Fitting a minibinder to a GMP synthase-like glutamine amidotransferase

The starting design is an 84-residue minibinder that lays its first two helices against a mostly helical patch of its target, a GMP synthase-like glutamine amidotransferase. Nothing here is measured in the laboratory: all structures and outcomes are computed predictions.

Target sequence: MHIHFIQHVPFESPGYILEWAQDKGFNTSFSRMYENDPFPPVASIDWLVVMGGPMGVHDEAEYPWLAGEKRYTRSAIDAGKKLLGICLGSQLIADVLGARVYKNDQKEIGWWPLQTIDTKHPLTKNFPSQFNVFHWHGDTFDLPPGATLLFSTEACKNQGYLVGTRIAALQFHMEVNESLVAQMMQHGKSELTEAPFIQEETSIFLNTLSMVPDTQLLLSRFLEAFAKL

Starting binder sequence: SRRLRNLKAVPEIAKFMELKSGFDPDKREATSIGLEFFLDKLDTGNPYYKEIKRLNKEFAKSTTDDEYKRLIRQLLESLEKVEV

The predicted pose of the binder on its target:
């Protein structure tokens, strides 16, 4: 099993997804776009995992590598590879599948309740109907054609989707550890303003110390189920 | 207020870390960055501002259980002196 990660910035790494893959004995590789890493041949990978980042999906003028990344992602889809998108990655997959990506009415930052749409679905059958998860996004997407909605929040209806059995996308972050959340706060400090769905900084730090293990456990359940789907 | 809530939350963070584990680089980094956010909201004229900032720089570099626990306790002592 070979899982390839696309990473857009150092402080939005695969986190627990990488730990899970290594614990399984899977081969892993990286394209770090900020280091101009090449993509491996699509035939050499089994999973493509597209991480988050502060870029917008349409920022090709500022980040010229986005165009090539979208083409590679399309090629992986066409070759029937498993795909998992996180935050920006979820939006990029939606865009490649022909869905609109646009600014959400509200920024959503911090630990907020996520609703599991169908607790009987194979990917979410061992999930609570509601749980807190880490969020950091200002954009959202329409569901791609044929997608099943998996998760939702009060601030943003489309939080996660599945297309067929091979394409999953999550707008939120279950992969983070304490250091990654803190680094995201440090780098995104200017976004931490007073708004209905922007959590106060001290609350984010306290919730991170208490909630990271629970969300990593749920992520492992999601990854196990998705690997079998 | 947010400043008042932040001051009351810091002892719980440090107590949580002291009681739960020895040195953990991810929790150390998160705590150090959290204290930087606190310092940004603290008046730089506060008599304990420079001491807390100095201790946090030393804490950010800590690599042993003894350094970690000692610096957490020193930070707590200084934070308890900050006027709410």
């Amino acid at each position: 099993m070979h899982i390839h990660f696309i990473q857009h910035v150092p402080f939005e790494s695969p986190g627990y997804i990488l730990e899970w893959a290594q614990d399984k004995g899977f081969n892993t590789s990286f394209s770090r776009m900020y280091e101009n890493d090449p993509f491996p041949p699509v035939a050499s990978i089994d999973w493509l995992v597209v991480m988050g980042g502060p870029m917008g999906v349409h920022d090709e003028a500022e980040y010229p590598w986005l165009a090539g990344e979208k083409r590679y992602t399309r090629s992986a889809i066409d070759a029937g590879k498993k795909l998992l998108g996180i935050c920006l990655g979820s939006q990029l997959i939606a865009d490649v599948l022909g869905a609109r990506v646009y600014k959400n009415d509200q920024k959503e930052i911090g630990w907020w309740p996520l609703q599991t749409i169908d607790t009987k679905h194979p990917l979410t059958k061992n999930f609570p109907s509601q749980f807190n998860v880490f969020h950091w996004h200002g954009d959202t997407f329409d569901l791609p054609p044929g997608a099943t909605l998996l998760f939702s929040t009060e601030a943003c209806k489309n939080q996660g989707y599945l297309v067929g059995t091979r394409i999953a996308a999550l707008q939120f972050h279950m992969e983070v550890n304490e250091s990654l959340v803190a680094q995201m706060m440090q780098h995104g400090k200017s976004e931490l303003t007073e708004a209905p769905f922007i959590q106060e900084e001290t609350s984010i730090f306290l919730n991170t110390l208490s909630m990271v293990p629970d969300t990593q456990l749920l992520l492992s359940r999601f990854l196990e189920a998705f690997a079998k789907l | 207020s947010r400043r008042l809530r932040n001051l009351k939350a810091v002892p719980e963070i440090a107590k949580f870390m002291e009681l739960k584990s020895g040195f953990d680089p991810d929790k150390r980094e998160a705590t150090s960055i959290g204290l930087e956010f606190f310092l940004d909201k603290l008046d730089t004229g506060n008599p304990y501002y420079k001491e807390i900032k100095r201790l946090n720089k030393e804490f950010a570099k800590s690599t042993t259980d003894d350094e970690y626990k000692r610096l957490i306790r020193q930070l707590l002592e200084s934070l308890e002196k900050v006027e709410v």

The binder's first helix runs past target E200, T202, L206 and L209. Its second begins beside target E178 and S179, crosses A182 and Q186, and reaches K189 and E201. Each trial alters the binder and is compared with the current lead, the best design so far.

What happens with G34L, in the second helix? The result is a predicted gain, and the variant becomes the current lead. Glycine only grazes target F205, whereas leucine rests against it, plausibly giving the aromatic ring a nonpolar partner. Binder E29 also reaches target Q183 and binder D26 no longer sits close to the like-charged target E178, although the first helix gives up contacts with target E200 and L206.

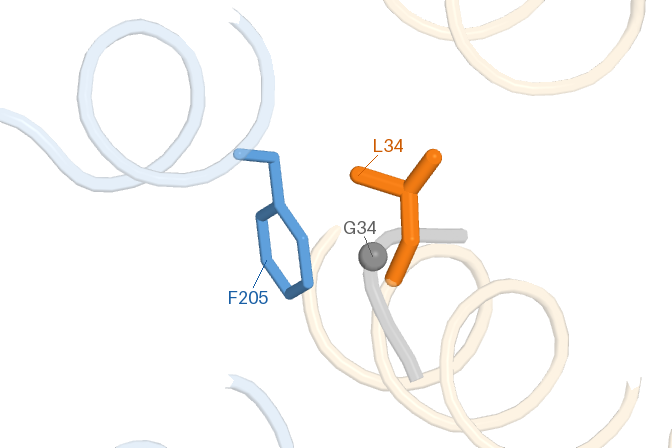
G34L beside target F205, with the old side chain gray, the new one orange and the target blue. Here and below, any dashes link polar atoms that lie close in one sampled model; the text goes by what most predictions agree on, which may be fewer bonds.

How does D26H fare, early in the second helix? The calculation disfavors it. Histidine keeps the aspartate's contact with target S179 and adds target N177; binder K27 gains contact with target E178, while binder E29 leaves target Q183. These exchanges offer no clear cause for the loss.

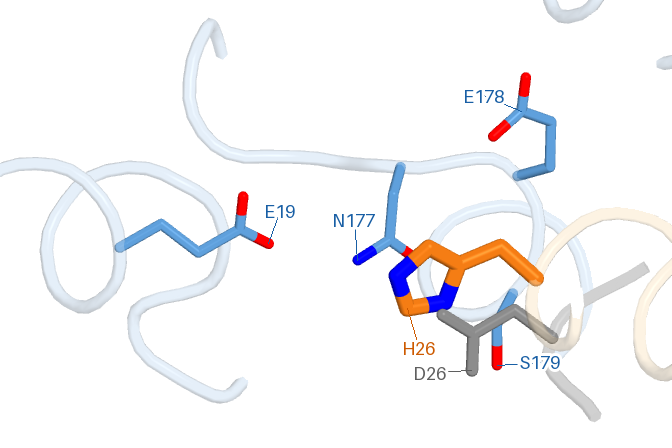
D26H with target E19, N177, E178 and S179.

What about shortening an acidic side chain in that helix with E29D? This gives a predicted loss. Glutamate hydrogen-bonds to target S179 and touches target Q183, but aspartate only brushes S179. In this pose, the shorter side chain seems to lack the reach.

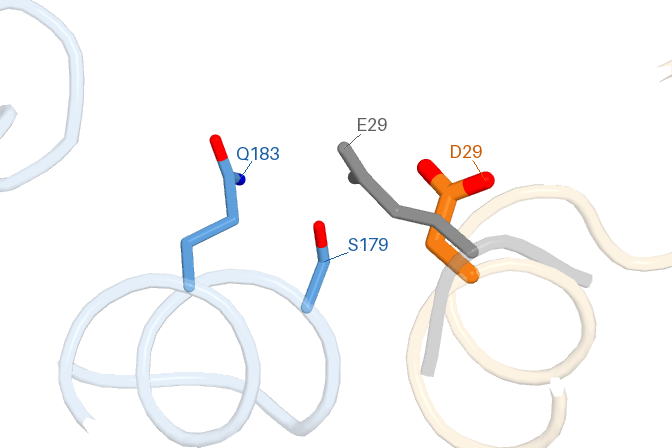
E29D with target S179 and Q183.

How does D26H do when joined by T64S, in a binder loop? The pair is inferior by the score. Histidine again adds target N177 to the contact with S179, and position 64 has no lasting target contact with either side chain. The outcome matches that of D26H alone.

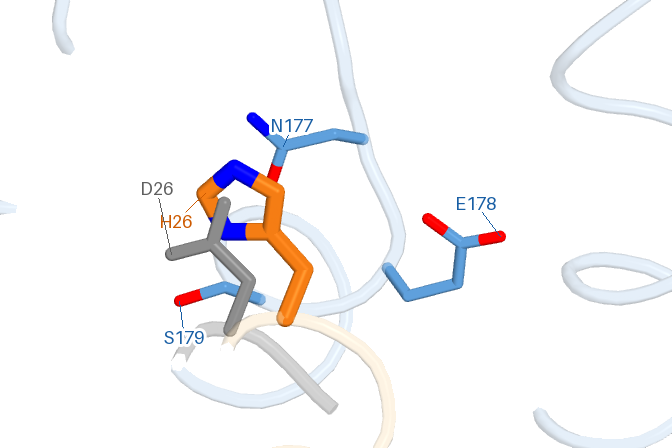
D26H with target N177, E178 and S179.

What follows from M17K, in the first helix? A large predicted loss. Methionine lies against target L209, while the lysine variant cannot be placed reliably on the target. A charge may be a poor substitute for a nonpolar side chain here.

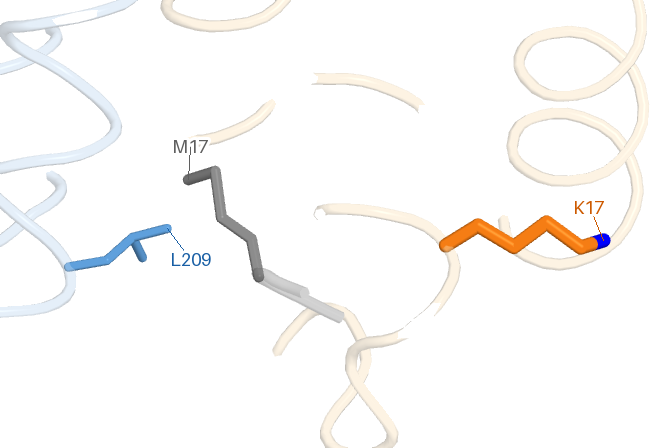
M17K laid onto the earlier design's pose, with target L209.

Does lengthening an acid in the second helix with D40E make a difference? It does: the change is disfavored by the calculation. Glutamate retains the aspartate's salt bridge to target K189 and also leans against that lysine, so the contacts do not explain the result.

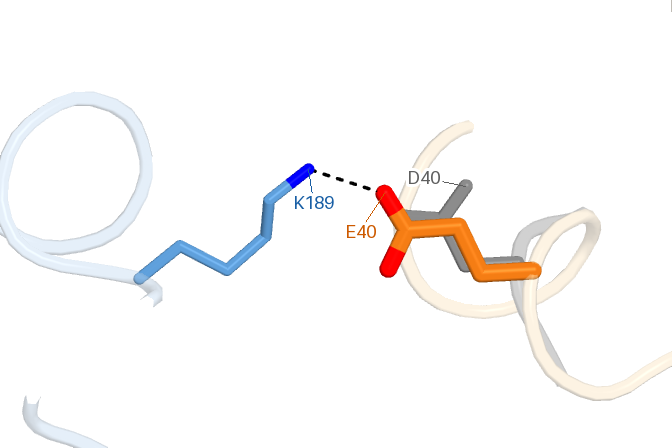
D40E with target K189.

How much does a methyl group matter in A30G, also in the second helix? The variant is far inferior by the score. Alanine sits against target E178, and with glycine no dependable pose emerges. Losing the methyl may cost both a snug fit and helix stability, since glycine makes a backbone more flexible.

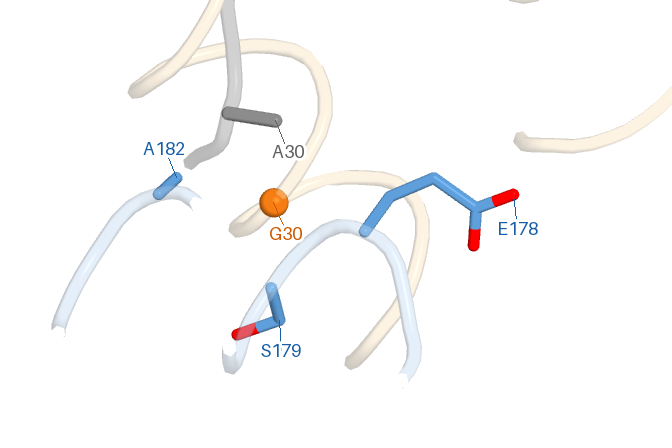
A30G with target E178, S179 and A182.

What if M17K is paired with its first-helix neighbor, E18L? The calculation strongly disfavors the combination. The lysine trades methionine's contact with target L209 for a salt bridge to target E178, and binder F16 also loses L209. Binder N6 gains a hydrogen bond to target S203 and binder I13 meets target L206, while position 18 has no regular target partner before or after. Both M17K variants fare badly, suggesting that a salt bridge cannot replace methionine's nonpolar packing.

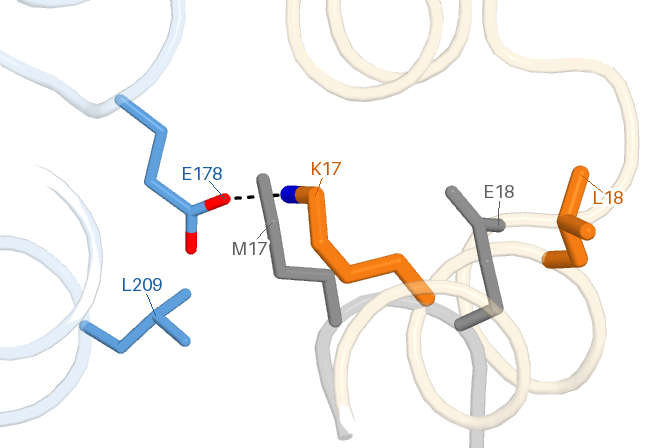
M17K and E18L with target E178 and L209.

Are lysine and arginine interchangeable in K41R, late in the second helix? No, the swap brings a predicted loss. Lysine pairs with both target E200 and E201, but arginine keeps only E201, and the hydrogen bond from binder E36 to target Q186 disappears. The broader charged group may fit this spot less well.

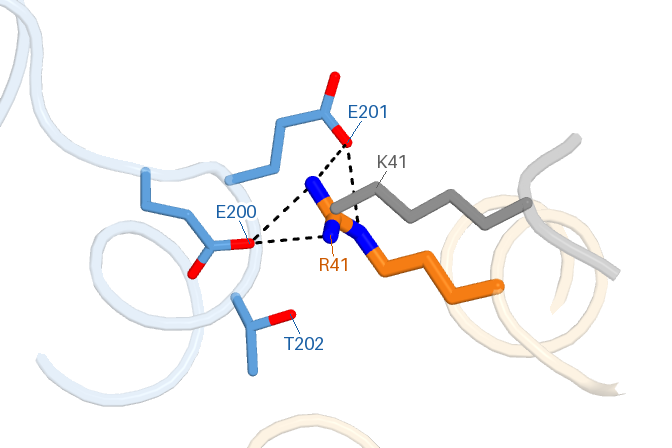
K41R with target E200, E201 and T202.

What does T31I do within the second helix? It is inferior by the score. Neither threonine nor isoleucine consistently touches the target, so the interface offers no explanation.

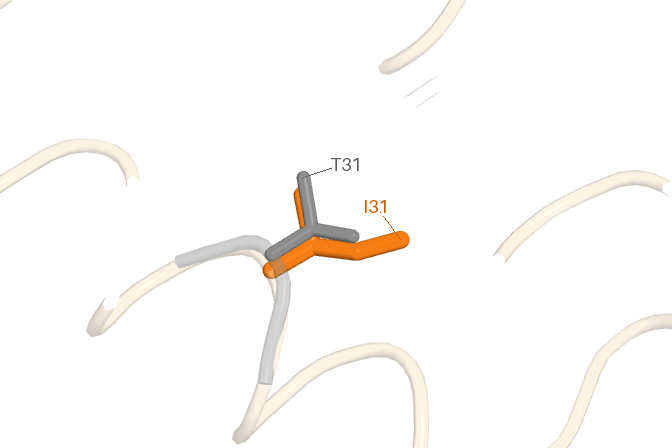
T31I, with no target residue close enough to draw.

How does the first helix respond to V10P? The change is disfavored by the calculation. Valine's faint contact with target T202 vanishes, though binder F16 picks up target E178. Proline lacks the backbone hydrogen used in helical hydrogen bonds and may distort the helix.

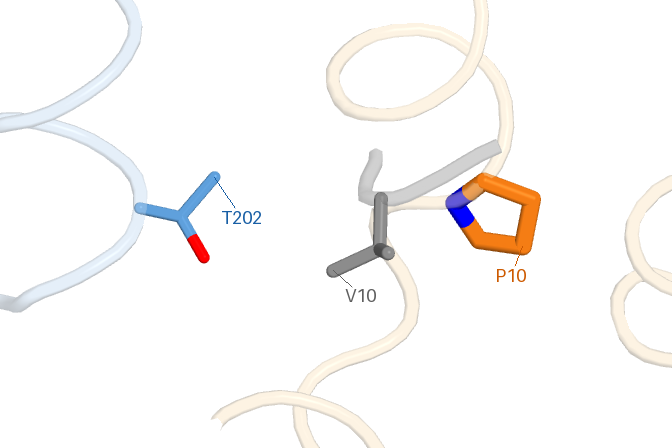
V10P with target T202.

What comes of exchanging one ring for another with F37H, in the second helix? The predicted loss is large. Phenylalanine nestles among target M185, Q186, K189, L192, E201 and F205, whereas the histidine variant has no trustworthy placement. A smaller, more polar ring probably matches these nonpolar groups and side-chain stems poorly.

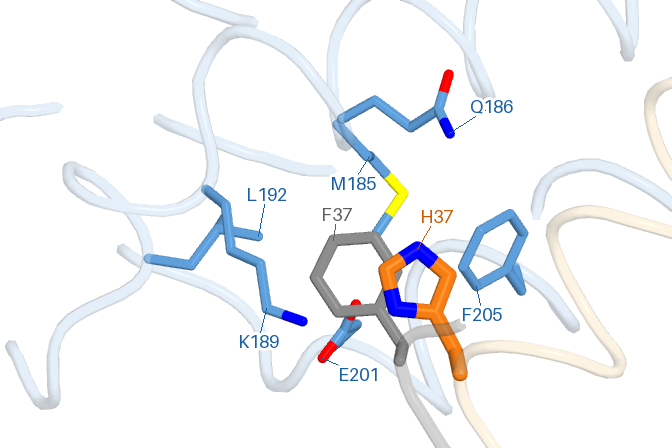
F37H with target M185, Q186, K189, L192, E201 and F205.

What about reversing a charge early in that helix with K27E? This is strongly disfavored by the calculation. Lysine forms a salt bridge with target E178; glutamate holds no lasting contact and is probably repelled. Binder E36 also loses its hydrogen bond to target Q186.

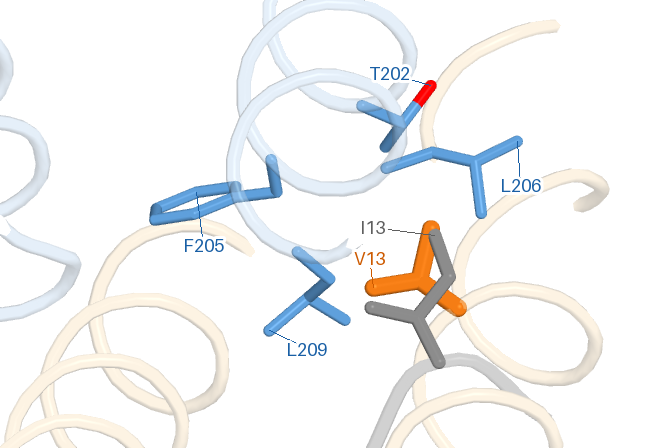
I13V with target T202, F205, L206 and L209.

That answer runs a step ahead of the order of trials, in which I13V comes between F37H and K27E. How does this first-helix change fare against the same current lead? It brings a predicted loss. Isoleucine lightly touches target T202, F205 and L209, while the shorter valine skims only F205, so even glancing contacts may count.

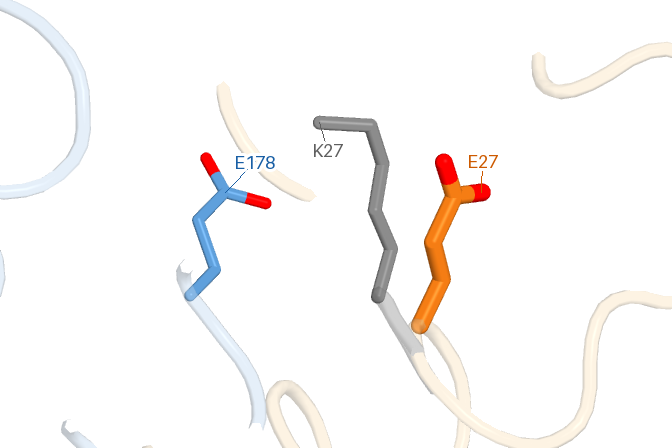
K27E with target E178.

Next, how does a flexible nonpolar side chain serve in the second helix, with F37M? It is far inferior by the score. Methionine keeps target M185 and E201 but loses Q186, K189, L192 and F205. Taken with F37H, this suggests that the site wants both the breadth and the nonpolar character of phenylalanine.

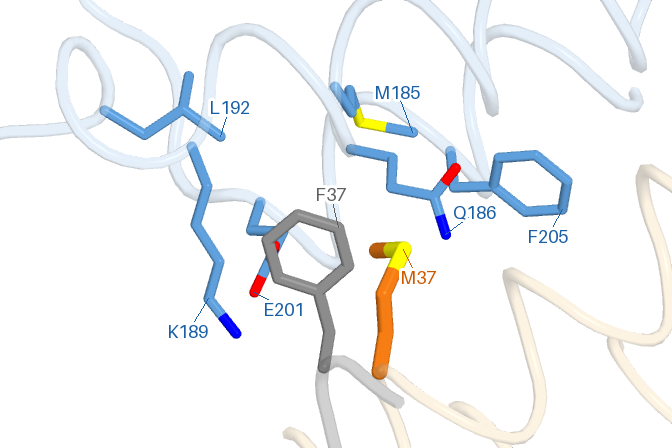
F37M with target M185, Q186, K189, L192, E201 and F205.

What happens when K15L in the first helix comes with E80D in the fourth? Together they give a large predicted gain and join G34L in the current lead. Neither position keeps a contact with the target, before or after, but the binder shifts. Binder R3 now forms a salt bridge with target E201, and binder L7 settles against target E201 and T202. Binder F16 leaves target L209, binder F37 leaves target F205, and binder K41 loses its bridge to target E201. The effect appears indirect, and neither change can be credited alone.

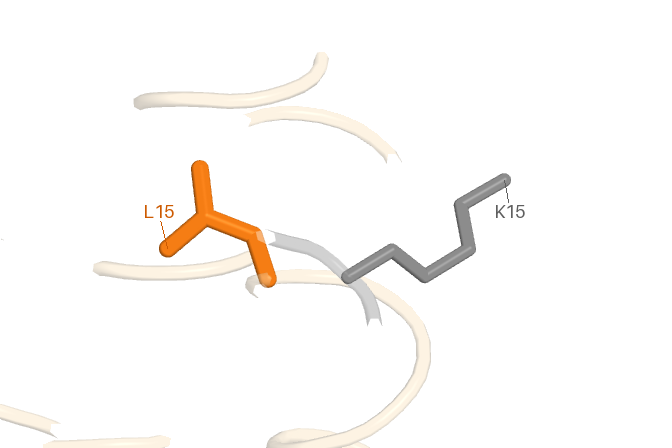
K15L, with no target residue close enough to draw.

How does E29D fare in the second helix of this design? It is now favored by the calculation and is carried forward. Aspartate gives up target Q183 but keeps both the hydrogen bond and close contact with target S179. Binder R3 also comes against target E200, and binder D40 against target K189. The shifted pose may bring S179 within reach of the shorter side chain, which would explain why the same change lost earlier.

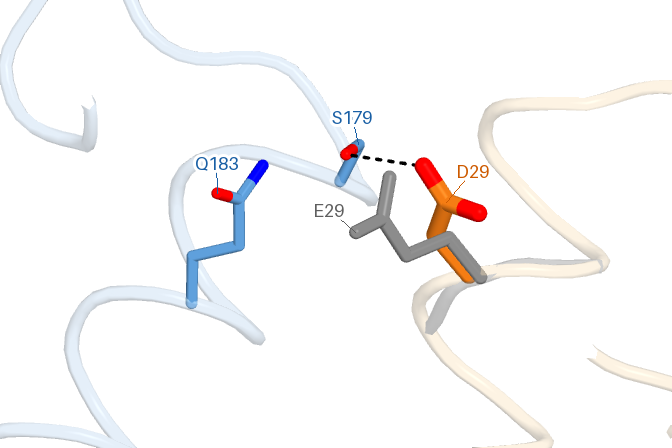
E29D with target S179 and Q183.

The best design overall carries K15L, E29D, G34L and E80D. It is far superior to the start by the score, and its interface is predicted with confidence.

Final binder sequence: SRRLRNLKAVPEIALFMELKSGFDPDKRDATSILLEFFLDKLDTGNPYYKEIKRLNKEFAKSTTDDEYKRLIRQLLESLDKVEV

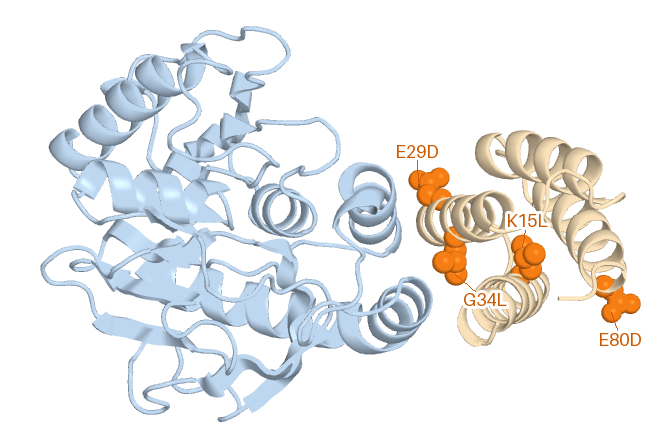
The final complex, with the target pale blue, the binder pale orange and the side chains that differ from the start as orange spheres.

Against this target, the predictions favor a nonpolar center on the binder's second helix: phenylalanine at 37 against target M185 and L192, leucine at 34 against target F205, and alanine at 30 beside target E178. Around it they favor matched polar partners, with binder K27 facing target E178, binder D40 facing target K189, and an acid at 29 whose length suits the pose and allows a hydrogen bond to target S179. In the best modelled complex, the first helix adds R2 and R3 against target E200 and E201, and nonpolar L7, V10 and A14 along target T202, F205 and L206. Binder L15 and D80 are favored as a pair, despite lying outside the interface.

The predictions weigh most heavily against lysine at binder position 17, glutamate at 27, glycine at 30, and histidine or methionine at 37. They also disfavor proline at 10, histidine at 26, isoleucine at 31, and even the conservative I13V, D40E and K41R, though all of these were judged before the pose shifted.